Nanobody replacements at the surface of nitrogen regulatory IIA protein

The nanobody covers a patch of nitrogen regulatory IIA protein where helices, strands and loops meet. Leucines, valines and alanines make much of this surface hydrophobic, with histidines and arginines among them. All structures and outcomes here are computed, and none is confirmed by experiment.

Target: MNHLSRILSAGNVVLDMQATSKKRAFEQAGLLFENLHGLARSVVFDSLFARERLGSTALGQGVAVPHGRVKGLQQAQAAFLRLAQPIPFDAPDGQPVSMLLCLLVPETATQQHLDILAELAQLMSNKPLRDALATEADPAVVHRMLTTGQL

Starting binder: EVQLLESGGGEVQPGGSLRLSCAASGFTLRFYDMSWYRQAPGKQREWVSTIRFFSGTYYAESVKGRFTISRDNAKNTLYLQMSSLRAEDTAVYYCAKGNSFYDSRTDESQDYWGQGTLVTVKP

Predicted structure:
């Protein structure tokens, strides 16, 4: 239905992740992608940070969309990481971030990948959805909400 | 269909001010890098300013401190507030929608352009 349904594996939904900084959160994201999808964790980490150094990927309202190009990746992949506690992320509204919707794309990213990023930001602009994602305990329900855009 | 429509150009005395607008349709402007470019007679089109999807505004050195890029998300409209205008600011000003995943500050990084609006600063 939405782009996330094609690129967000159920195993890529992680709730209550322990990370006390942006760097630690990106390290955990790298580990997730390595363990579940075979991407080198250092490549994922470096890719996310390379983009982040150009300016924060926080949207505000406790949400960020970290993203980057990964050499060798064949199709876009996403992960949803809910942090156990909010962390500083240089957000435009000054609020800490507790939810990361990460997007990795092939090195030769196309217009489709830019539109995916816009769709993720649009999805997270829905306050009822953000509120439900922040408190839901079942990763399968979180995955359904993200891939359908419905509570 | 993506469309960009500039307005607000006109004739102004040196030191004067103008505000350019770019009404966008067919996409949500907030979620893309948006830029202003200008082309003076006989010159190549040059980058003026960019407002990024993920916060941050950037300016060419020649306009820093005089021009301010902004957007109104409710109106889906990009703005360029120009002040302390000089004769060398005379140009057709173009609004552009970025298509780069990381950086949209070159001509090749834009997939849609407006028709332009003329700004003339009298000598």
């Amino acid at each position: 239905m939405n782009h996330l349904s094609r690129i967000l594996s159920a195993g890529n939904v992680v709730l209550d992740m322990q990370a006390t900084s942006k760097k630690r959160a990106f390290e955990q994201a790298g580990l997730l992608f390595e363990n579940l999808h075979g991407l080198a964790r250092s490549v994922v980490f470096d890719s996310l940070f390379a983009r982040e150094r150009l300016g924060s990927t926080a949207l505000g309202q406790g949400v960020a969309v970290p993203h980057g190009r990964v050499k060798g990746l064949q199709q876009a992949q996403a992960a949803f990481l809910r942090l156990a506690q909010p962390i500083p992320f240089d957000a435009p509204d000054g609020q800490p971030v507790s939810m990361l919707l990460c997007l990795l794309v092939p090195e030769t990213a196309t217009q489709q990948h830019l539109d995916i990023l816009a769709e993720l930001a649009q999805l997270m602009s829905n306050k009822p959805l953000r509120d439900a994602l922040a408190t839901e305990a079942d990763p399968a329900v979180v995955h359904r909400m993200l891939t359908t855009g419905q509570l | 269909e993506v469309q960009l429509l500039e307005s607000g150009g006109g004739e102004v005395q040196p030191g004067g001010s103008l505000r350019l607008s770019c009404a966008a349709s067919g996409f949500t402007l907030r979620f893309y890098d948006m830029s202003w470019y200008r082309q003076a007679p006989g010159k190549q089109r040059e980058w003026v300013s960019t407002i990024r999807f993920f916060s941050g505004t950037y300016y060419a050195e020649s306009v820093k401190g005089r021009f301010t890029i902004s957007r109104d998300n409710a109106k889906n409209t990009l703005y360029l507030q120009m002040s302390s205008l000089r004769a060398e600011d005379t140009a057709v000003y173009y609004c552009a929608k970025g298509n780069s995943f990381y950086d949209s500050r070159t001509d090749e990084s834009q997939d849609y352009w407006g028709q332009g609006t003329l700004v003339t600063v009298k000598p």

Numbering is sequential along each chain and follows no antibody scheme. At the start, the binder's CDR1 loop lies against the target helix spanning L114 to Q122. CDR2 reaches from that helix to the target loop around T57, and CDR3 covers the strand bearing target H67.

The first candidate is F53L in CDR2, where the phenylalanine rests on target L59, L117 and A121. The replacement is expected to improve binding and is carried forward. Leucine keeps only A121. In CDR3, N99 meets target L114 and S100 hydrogen-bonds to target R51, while Y102 lets go of target R51, L54 and R69. The smaller side chain may let the binder settle differently.

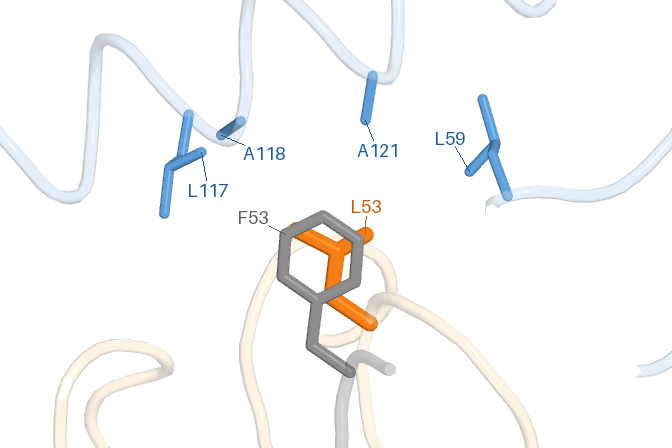
F53L, with the old side chain gray, the new one orange and target L59, L117, A118 and A121 blue. In every panel, a dashed line is a polar contact in that particular model; the discussion ignores those that don't recur across predictions.

Next, R52K is paired with F54L. Binder R52 hydrogen-bonds to the backbone of target L54, close to the like charge of target R51, and binder F54 lies against target T57, L59, V65, H67, L117 and A121. This variant is predicted to engage the target far less strongly than the best design so far. It has no reliable pose. Leucine may underfill the ring's site, but the effects of the two replacements cannot be separated.

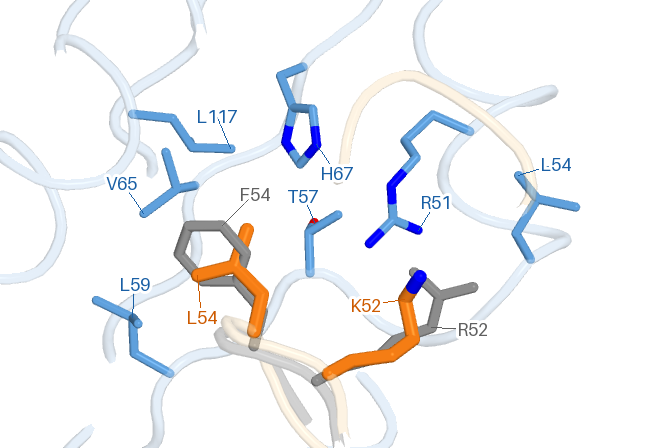
R52K and F54L with target R51, L54, L59, V65 and H67.

D103M replaces a CDR3 aspartate that leans on target L54. The prediction marks it as affinity-lowering. Methionine finds no lasting contact, and binder S100 loses its hydrogen bonds to target R51 and H67, although binder F101 gains target L103. The aspartate may help position the loop near this arginine.

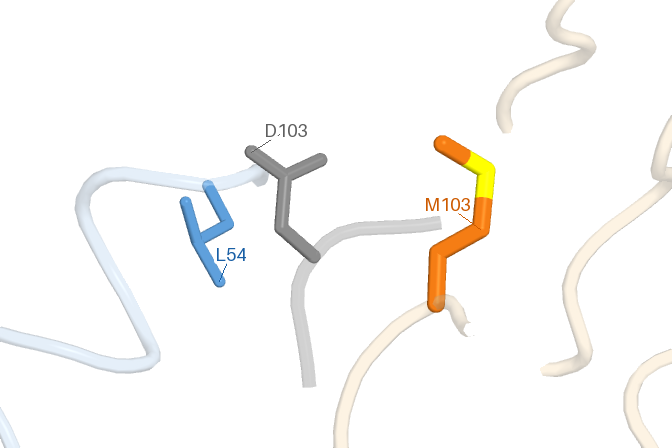
D103M beside target L54.

L53F restores the ring where leucine touches target A121, and D107E lengthens a CDR3 residue with no stable target contact. The pair is expected to weaken binding. F53 regains target L117 and binder Y102 returns to target R51 and R69, while binder N99 leaves target L114 and S100 loses its bonds to R51. This largely reverses the first candidate's changes, which points to position 53, though D107E may contribute.

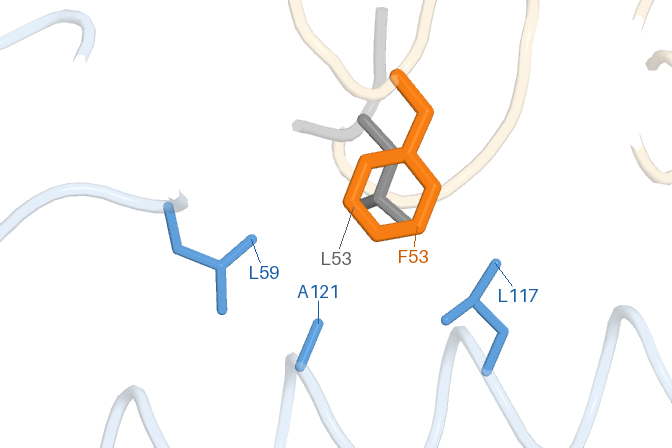
L53F with target L59, L117 and A121.

S55G and S100W change two serines: S55 touches target S56, and S100 hydrogen-bonds to target R51 and H67. Modelled binding is far weaker than for the best design so far. No dependable pose emerges. Tryptophan may be too large for the serine's polar site, and glycine may also loosen CDR2.

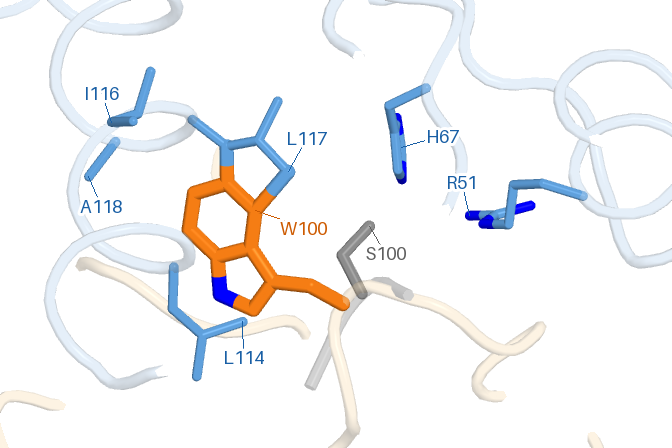
S100W with target R51, H67, L114 and L117.

R52K now comes with S100F, changing the arginine that bonds to the backbone of target L54 and the serine that bonds to target R51 and H67. The variant is computed to be strongly affinity-lowering, and its placement is uncertain. Phenylalanine lacks serine's hydroxyl, a plausible cost, but lysine's share is unknown.

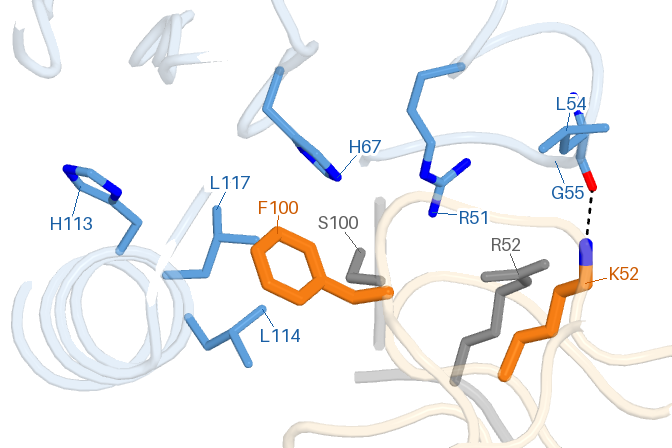
R52K and S100F with target R51, L54, G55 and H67.

N99D and E108S both fall in CDR3, where N99 touches target L114 and E108 has no lasting target contact. Together they are expected to improve binding, and both join F53L in the best design so far. D99 stays on L114, binder S100 settles against target H67, and binder R52 loses its bond to target L54. Moving a negative charge along the loop may favor a better conformation, but neither replacement can be credited alone.

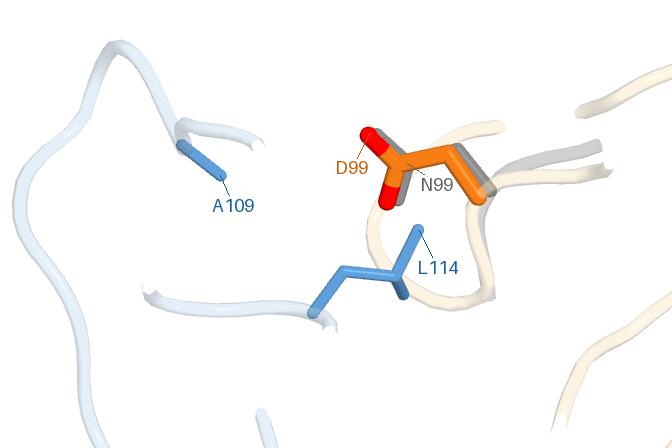
N99D with target A109 and L114.

F31Y adds a hydroxyl to the CDR1 ring lying on target A118, A121 and Q122. The variant is predicted to engage the target about as strongly as the best design so far, so F31 stays. Tyrosine covers the same residues, suggesting that the ring does the work.

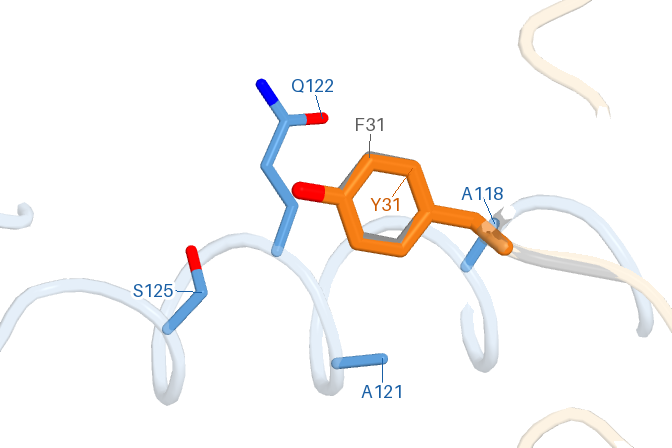
F31Y with target A118, A121, Q122 and S125.

F31A cuts that same ring, on target A118, A121 and Q122, back to a methyl group. The prediction classes it as strongly affinity-lowering. Alanine reaches only A118. Binder Y102 also loses target A109, and S100 no longer presses against target H67. Together with the tyrosine result, this suggests that the helix's small alanines leave room that a broad side chain needs to fill.

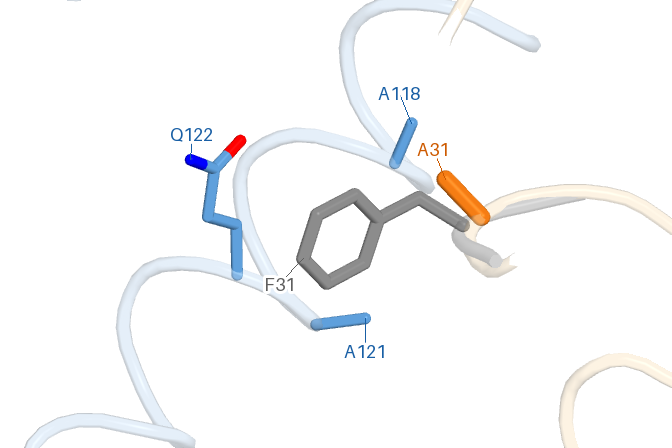
F31A with target A118, A121 and Q122.

S100Y alone replaces the serine that nestles against target H67 and hydrogen-bonds to it and to target R51. It is expected to weaken binding greatly, and no trustworthy pose results. Every candidate with an aromatic at position 100 fares similarly, and this one isolates the position. Since tyrosine still offers a hydroxyl, bulk is the likely problem.

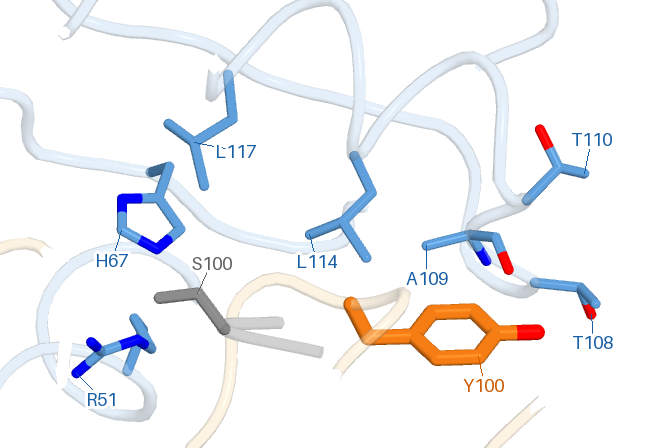
S100Y laid onto the earlier design's pose, with target R51, H67, A109 and L114.

D99Y puts a ring where the aspartate touches target L114. Predicted binding is far weaker than for the best design so far. Tyrosine keeps L114, but binder Y32 loses it, binder F54 loses target A58, and the S100 side chain loses target R51. New contacts from binder F31 to target S125 and binder Y58 to the backbone of target L54 do not compensate. The larger residue may displace its neighbors.

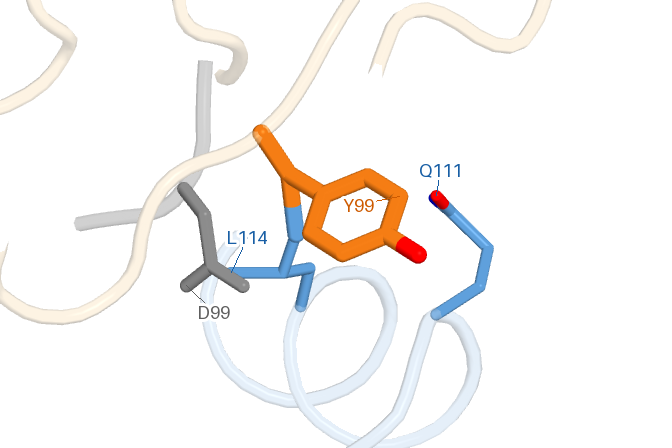
D99Y with target Q111 and L114.

F54D and S55M alter adjacent CDR2 residues. F54 sits among target T57, A58, L59, V65, H67 and L117, and S55 touches target S56. The pair is computed to be strongly affinity-lowering. Aspartate only grazes target S56, A58 and P92, and methionine just brushes P92. A charged group probably cannot stand in for a ring in this largely hydrophobic site, though S55M may add to the loss.

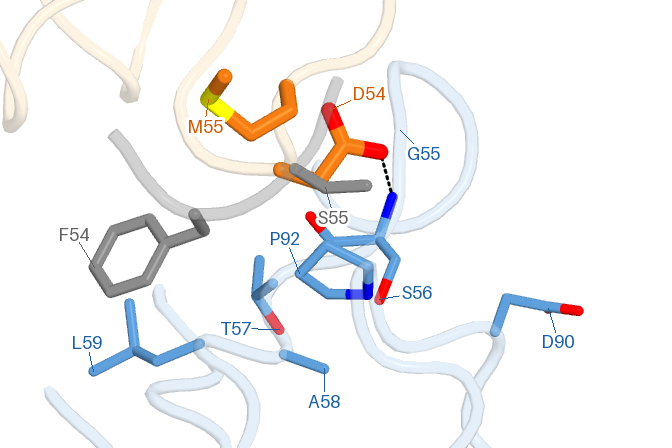
F54D and S55M with target S56, T57, A58, L59 and P92.

R30L changes a CDR1 arginine with no persistent target contact. It is expected to weaken binding. Leucine finds no lasting partner either, and binder R52 regains its bond to the backbone of target L54. The contacts do not explain this result.

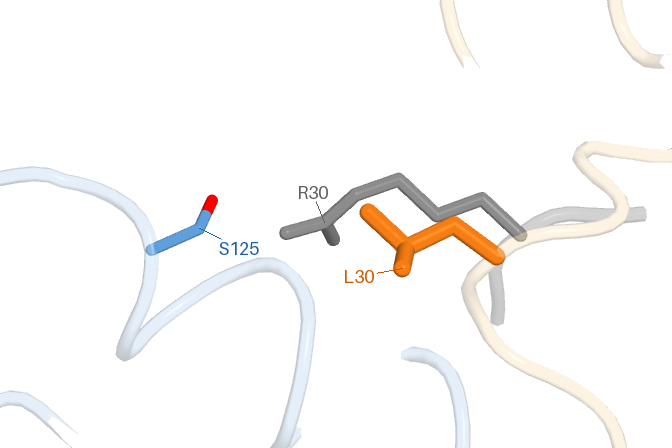
R30L with target S125.

D111T replaces a CDR3 aspartate that grazes target Q111. The variant is predicted to engage the target more strongly than the best design so far, and it is kept. Threonine lightly touches target Q111 and L114, and the backbone of binder S100 gains a hydrogen bond to target H67. Meanwhile binder L53 leaves target A121 and binder Y102 leaves target A109. The benefit may be indirect, through a shift in CDR3.

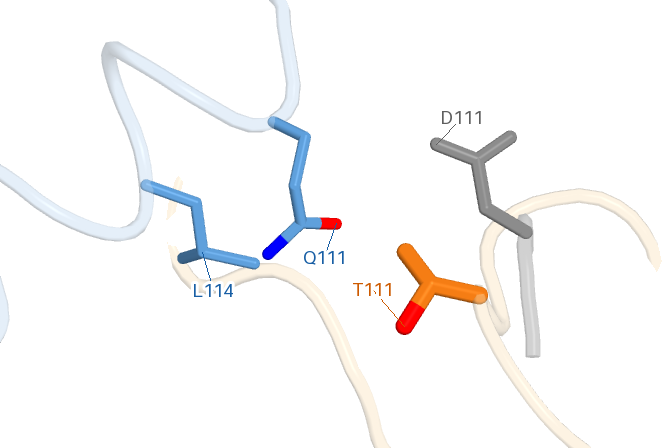
D111T with target Q111 and L114.

G98Y adds a large side chain at a CDR3 glycine that scarcely reaches target L114. The prediction labels it strongly affinity-lowering. Without a reliable pose the cause is uncertain, but the base of the loop may need glycine's small size or backbone freedom.

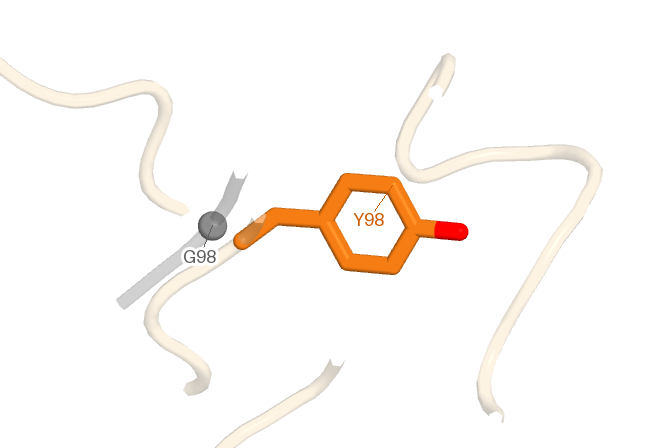
G98Y, with no target residue close enough to be drawn.

D99Q exchanges the aspartate on target L114 for a longer, neutral amide. It is expected to weaken binding greatly, and the binder cannot be placed with confidence. Asparagine and aspartate are both accommodated here while glutamine and tyrosine are not, so length seems to matter more than charge.

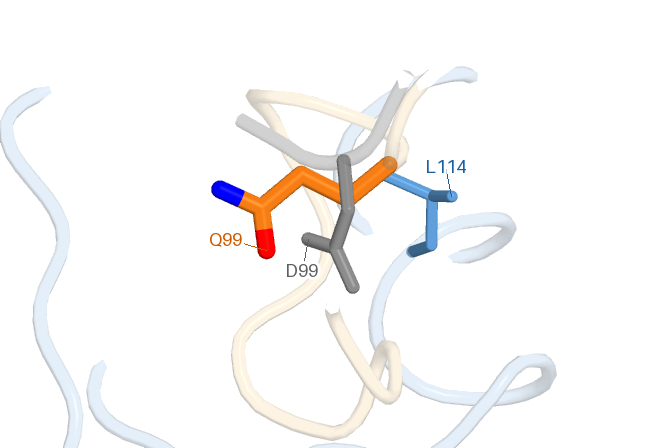
D99Q laid onto the earlier design's pose, with target L114.

The best design overall carries F53L, N99D, E108S and D111T. Its predicted binding is far better than that of the starting binder, and its interface is modelled with moderate confidence.

Final binder: EVQLLESGGGEVQPGGSLRLSCAASGFTLRFYDMSWYRQAPGKQREWVSTIRLFSGTYYAESVKGRFTISRDNAKNTLYLQMSSLRAEDTAVYYCAKGDSFYDSRTDSSQTYWGQGTLVTVKP

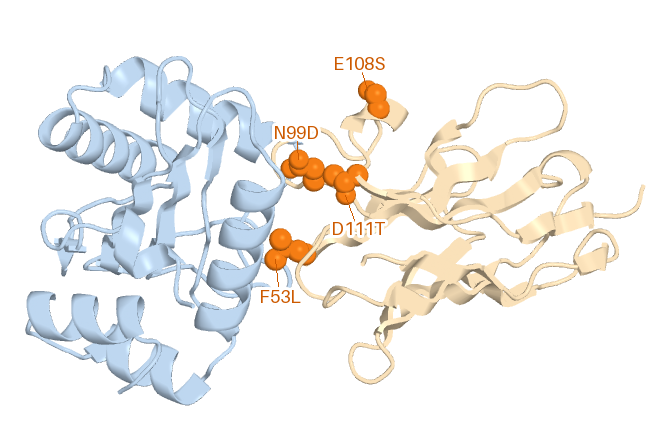
The final complex, with the target pale blue, the binder pale orange and the side chains that differ from the start as orange spheres.

For this target, the predictions favor a binder anchored by aromatic rings in all three loops. Phenylalanine or tyrosine at position 31 covers target A118, A121 and Q122, and binder F54 occupies the site around target L59, V65 and H67, though it is only ever replaced alongside another residue. Binder Y32 lies on target L114 and hydrogen-bonds to target D115, while binder F101 spreads from target H67 to H113 and L117. The case for these last two rests on contacts alone.

Between the rings, the predictions favor smaller binder residues: leucine at 53, glycine at 98, a short polar residue at 99 against target L114, and serine at 100 to hydrogen-bond with target R51 and H67. They also prefer aspartate to methionine at 103, threonine to aspartate at 111 and arginine to leucine at 30. They argue most strongly against removing the rings at 31 or 54 and against adding bulk at 98 through 100.